Q: The target is a SpoIIAA-like protein from Pontibacter: MGTAESSGVSAKEVLRNDFVVVRYAEADSLLLIDWNRQIEPEERQAAFLWCIQFSVDEQVKNWLINDEEIFIITSEEREWVSHTFTRLAAEAGIRKVAVFVPEDFYSGLQTLTDFTQDAQEIYRQFGVTEHEVFTDYSMALIWLRSSTEV

The starting minibinder is: SDEELAEAVREIVRYIVENSRDAEEAFEALEPVFEALEESGNPELMVGALQAMMRYASDKLLIKMGPYMLRLARRLDPEQLQRVGEVKREYN

A: All structures and binding effects here are computed rather than measured, and would need confirming by experiment.

Q: The first trial makes binder substitutions I63L, K88M and N92Q. I63, in helix 4, packs against target E40 and T74; K88 in helix 5 and N92 at the tail have no steady partners. What is the predicted verdict: tighter, looser or the same?

A: Tighter, so this becomes the current lead. L63 meets target P41 and T74, M88 rests on T111, and Q92 grazes R78 and T111. Added nonpolar contact may help, though no substitution is tested alone.

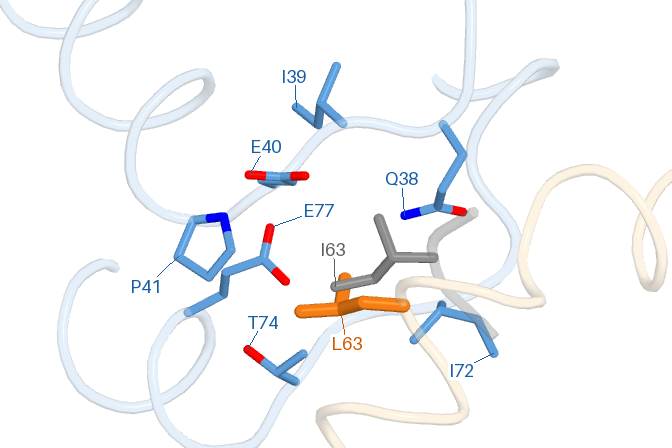
I63L near target E40, P41 and T74, with the old side chain gray, the new one orange and target residues blue. Here and below, any dashes link polar atoms that lie close in one sampled model; the text goes by what most predictions agree on, which may be fewer bonds.

Q: Binder A73 (helix 4) touches target F71 and F105, L81 (helix 5) touches D104 and F105, and Q92 grazes R78 and T111. Do A73F, L81Y and Q92A do anything to predicted binding?

A: Yes, they weaken it greatly, leaving no reliable pose. Two new rings may crowd target F105.

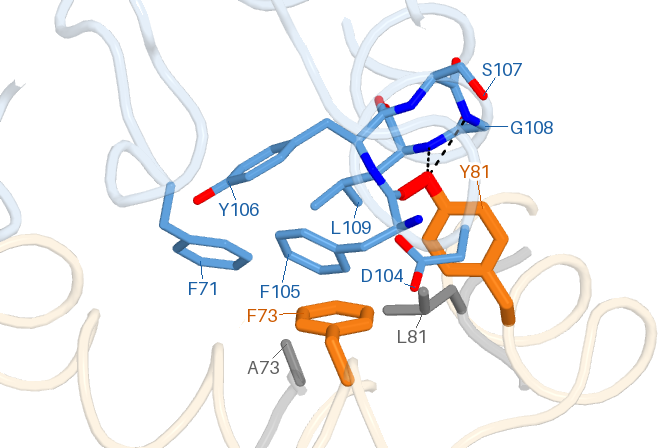
L81Y and A73F near target F71, D104 and F105.

Q: Binder L62 (helix 4) lies on target I72, and R89 (helix 5) on Q110. Do L62I and R89F, again with Q92A, disrupt the modelled association?

A: Yes, severely. The binder cannot be placed with confidence, so the cause is unclear.

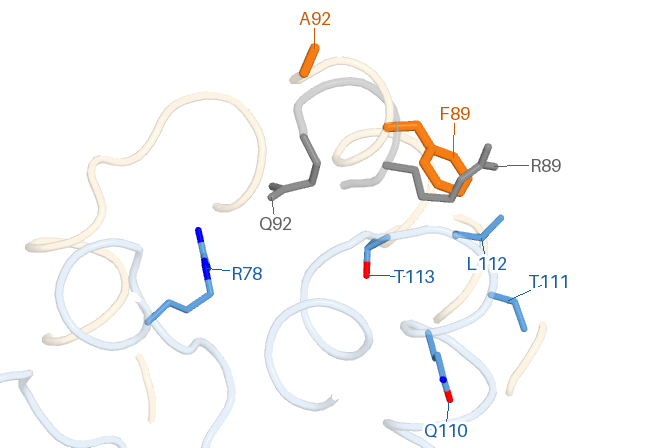
R89F and Q92A near target R78, Q110 and T111.

Q: In helix 4, binder D59 touches target T74 and hydrogen-bonds to the S75 backbone, while R74 bonds to the E68 backbone and salt-bridges E69. M88 touches T111. Would D59N, R74K and M88Y leave predicted binding unaffected?

A: No, it drops, and the pose is uncertain. Lysine keeps arginine's charge but may not reproduce its hydrogen bonds.

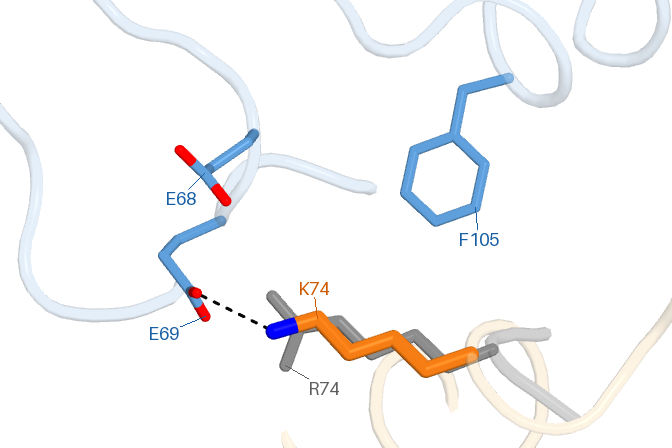
R74K near target E68, E69 and F105.

Q: Binder L62 touches target I72, G66 (helix 4) brushes Q38 and I72, and Q82 (helix 5) brushes G108. How does L62I, G66R and Q82E rank against the current lead?

A: Far below in predicted binding, with no dependable pose. Arginine may not fit where glycine sat.

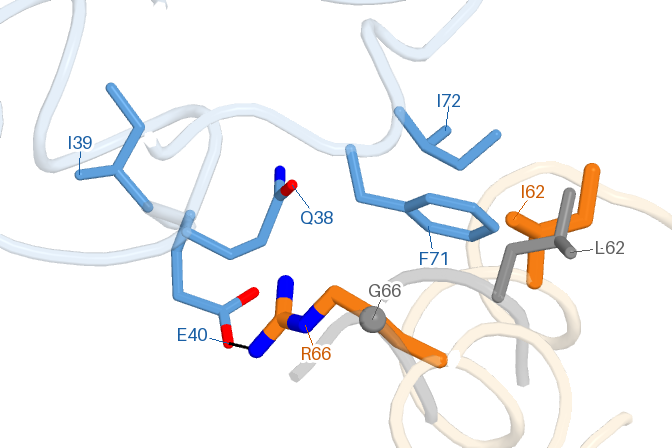
G66R and L62I near target Q38 and I72.

Q: Binder loop residue A57 has no steady partner, L62 touches target I72, and L70 (helix 4) touches E69, F71 and F105. Could A57G, L62K and L70R cost some grip?

A: No, the predicted grip tightens, and all three carry forward. G57 stays free and K62 keeps I72. R70 retains leucine's contacts and hydrogen-bonds to the target E68 backbone, while binder R74 leaves E68 and E69 to salt-bridge D104 and touch F105. Arginine's long stem and charged tip plausibly suit this aromatic, acid-rimmed patch.

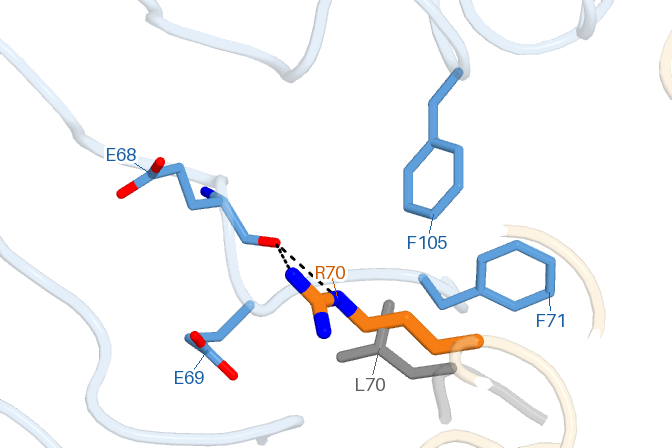
L70R near target E68, E69, F71 and F105.

Q: Binder K62 touches target I72, L63 touches I72 and T74, and R70 holds the E68 backbone. What is the computed verdict on K62R, L63T and R70Q?

A: Much looser, with no trustworthy pose. Threonine offers less nonpolar surface and glutamine lacks the charge; either could matter.

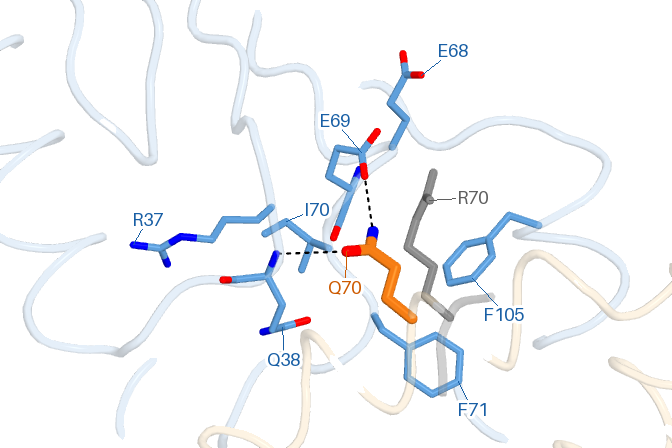
R70Q near target E68, E69, F71 and F105.

Q: Binder D59 bonds to target S75, P67 (helix 4) rests on Q38, and R74 pairs with D104. Do D59G, P67Y and R74K affect predicted binding?

A: Yes, it weakens sharply and the placement becomes uncertain. Glycine has no side chain to offer target T74 and S75, one possible cause.

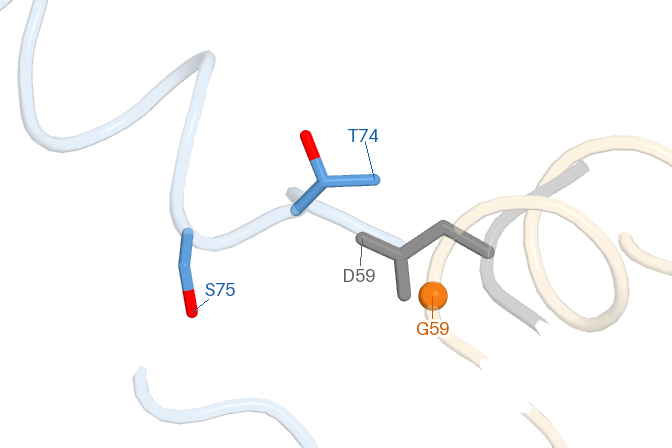
D59G near target T74 and S75.

Q: Binder K62 lies on target I72, while R70 and R74 engage E68 and D104 and share F105. Do K62L, R70A and R74H disrupt association?

A: Yes, badly in the prediction, which finds no convincing pose. Losing both arginines probably leaves the acidic patch poorly matched.

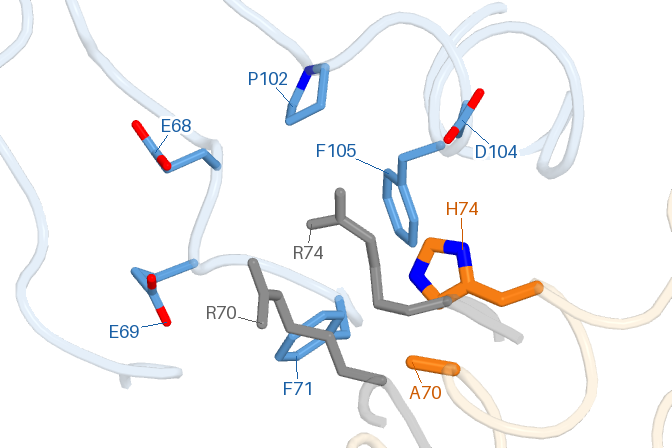
R70A and R74H near target E68, E69, D104 and F105.

Q: Would D59A, R70E and R74E, replacing the binder's partners for target S75, E68 and D104, leave binding unaffected?

A: No, predicted binding falls steeply, without a reliable pose. The glutamates would likely be repelled by target E68, E69 and D104.

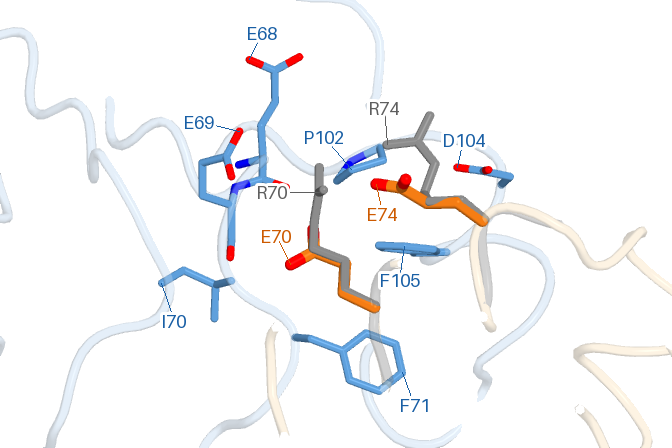
R70E and R74E, overlaid on the earlier design's pose, near target E68, E69 and D104.

Q: Binder A73 touches target F71 and F105, R74 pairs with D104, and Q82 makes a backbone hydrogen bond with G108. Where does A73F, R74I and Q82Y rank?

A: Below the current lead in predicted binding. F73 additionally reaches target G108 and L112, but the pose shifts, I74 and Y82 find no steady partners, and binder L81 loses G108 and L109. The extra packing apparently cannot offset these losses.

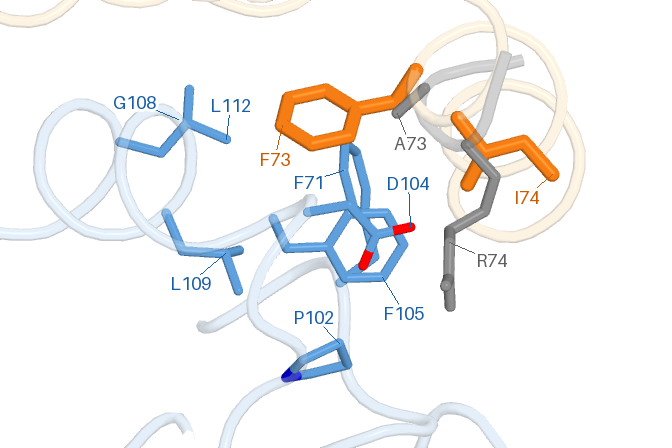
A73F and R74I near target F71, D104, F105 and L112.

Q: Binder K62 and L63 share target I72, and Q92 now hydrogen-bonds to R78. Could K62E, L63E and Q92N loosen the grip?

A: Yes, greatly in the model, and no clear pose emerges. Carboxylates probably suit neither nonpolar I72 nor nearby target E40.

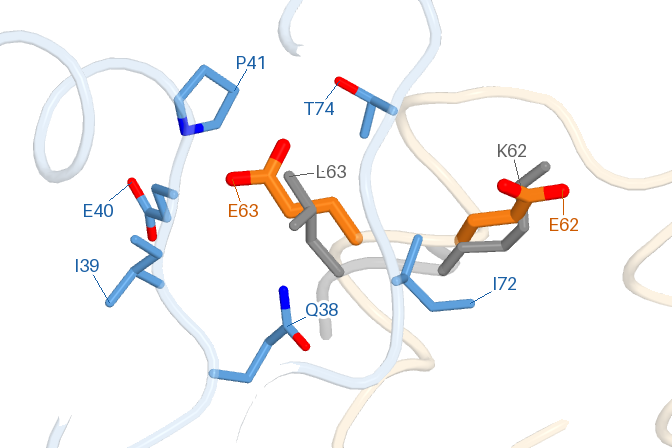
L63E and K62E near target E40, I72 and T74.

Q: Binder K62 touches target I72, R70 holds E68, and L81 covers G108 and L109. With K62E, R70S and L81K, is predicted binding tighter, looser or the same?

A: Much looser, with the pose unresolved. Serine is probably too short for arginine's contacts, and lysine brings charge to a nonpolar spot.

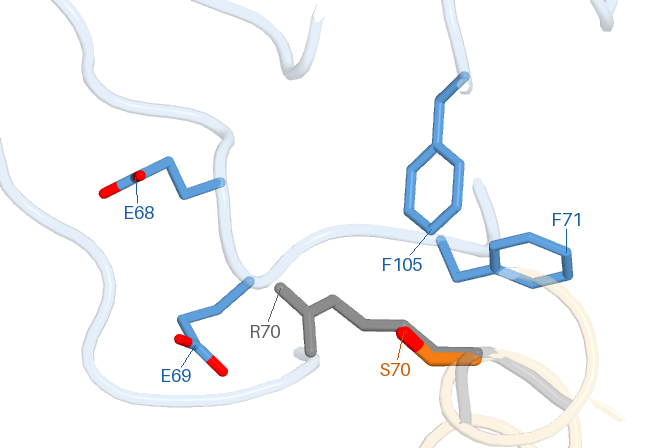
R70S, overlaid on the earlier design's pose, near target E68, F71 and F105.

Q: Binder D59 and L63 share target T74, and M69 (helix 4) lies across F71 and I72. Do D59F, L63F and M69R change predicted binding?

A: Yes, they weaken it markedly, giving no credible pose. The rings may crowd T74, and arginine may bury a charge.

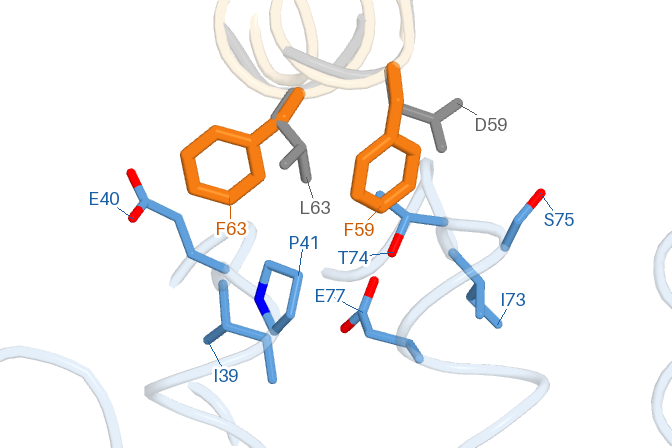
L63F and D59F, overlaid on the earlier design's pose, near target E40, T74 and S75.

Q: In binder helix 3, M54 touches target F71 and L50 has no steady partner; nor does Y91 in helix 5. Do L50I, M54L and Y91N disrupt association?

A: No, predicted association improves greatly, making this the current lead. I50 now meets target F71, L54 skims I72, and N91 stays free. Binder L63 also gains E40, and L81 gains D104 and F105. Repacking helix 3 may seat the whole face better.

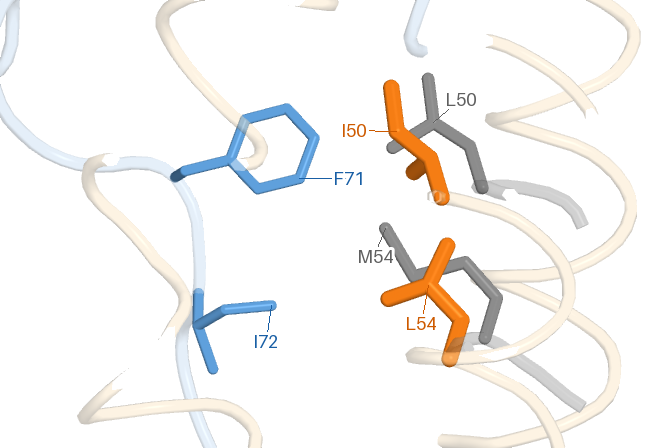
M54L and L50I near target F71 and I72.

Q: Binder I50 touches target F71, K62 touches I72, and R70 bonds to E68. Would I50L, K62L and R70L leave binding unaffected?

A: No, predicted binding drops sharply. L62 and L70 keep their packing, but L50 loses F71, and binder R74 abandons D104 for E68 and E69. This reverses earlier changes, suggesting that I50, the paired arginines or both matter.

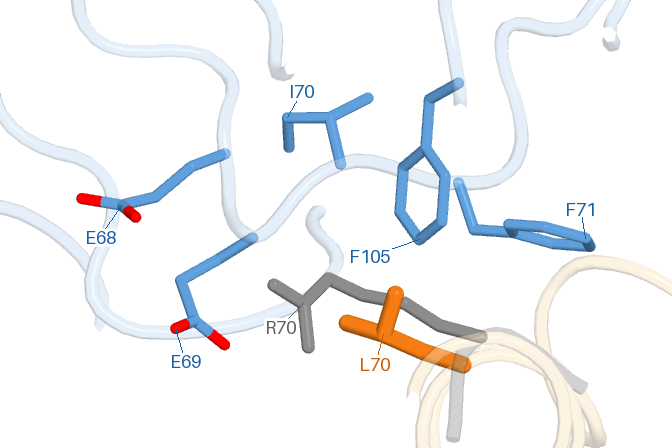
R70L near target E68, E69, F71 and F105.

Q: Binder G66 brushes target Q38, F71 and I72, R70 bonds to E68, and P78 (helix 5) brushes G108. Where does G66A, R70K and P78R rank?

A: Far below the current lead in predicted binding. K70 keeps the E68 bond and salt-bridges E69, A66 meets Q38, and R78 grazes target S107. Yet binder I50, P67 and L81 lose F71, Q38 and D104, respectively. Added bulk at 66 may disturb the fit.

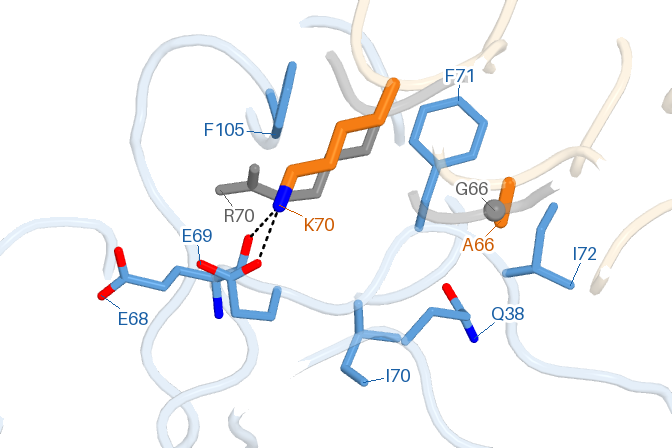
R70K and G66A near target Q38, E68, E69 and F71.

Q: Binder D59 touches target T74, L63 spans Q38, E40, I72 and T74, and R74 pairs with D104. Could D59L, L63S and R74K cost some grip?

A: Yes, the predicted grip loosens greatly, with no settled pose. Serine probably cannot cover leucine's broad footprint.

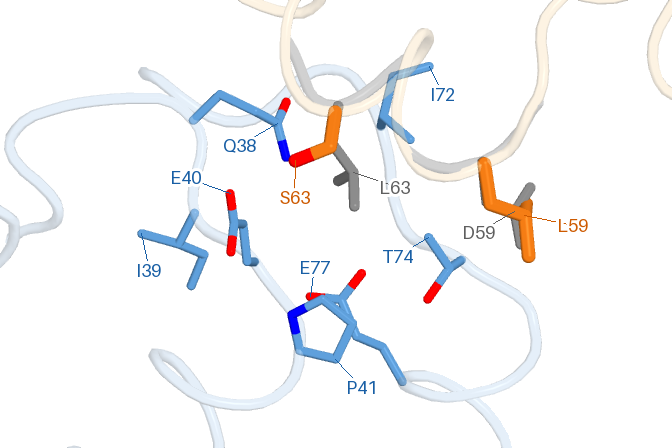
L63S and D59L, overlaid on the earlier design's pose, near target E40, I72 and T74.

Q: Which design is best overall?

A: The one carrying L50I, M54L, A57G, L62K, I63L, L70R, K88M, Y91N and N92Q, predicted to bind far better than the start, with a confident interface: SDEELAEAVREIVRYIVENSRDAEEAFEALEPVFEALEESGNPELMVGAIQAMLRYGSDKLKLKMGPYMRRLARRLDPEQLQRVGEVMRENQ

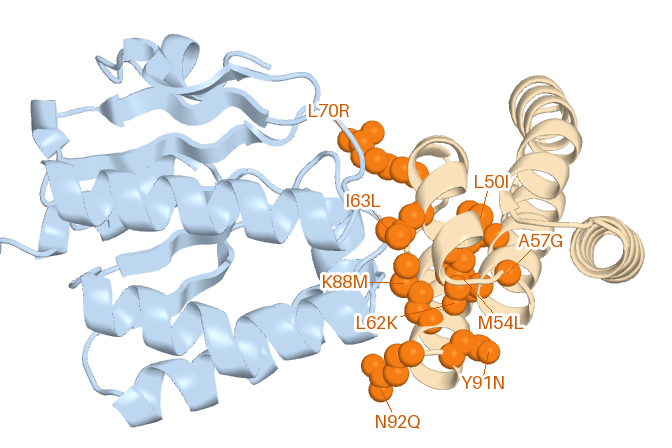
The final complex, with the target pale blue, the binder pale orange and side chains differing from the start as orange spheres.

Q: What does this target want from a binder?

A: The predictions favor nonpolar cover for target F71, I72 and F105, supplied by binder I50, L63, M69, a small A73, L81 and M88, with K62 also lying on I72. They favor arginines at binder 70 and 74, reaching the target E68 backbone and D104, and retaining D59 beside T74 and G66 near Q38.

They disfavor acids at binder 62, 63, 70 and 74, small polar residues at 63, and added bulk at 66 or 73. Even variants with lysine replacing either arginine fare worse. Because substitutions always come in groups, each single-position preference remains an inference.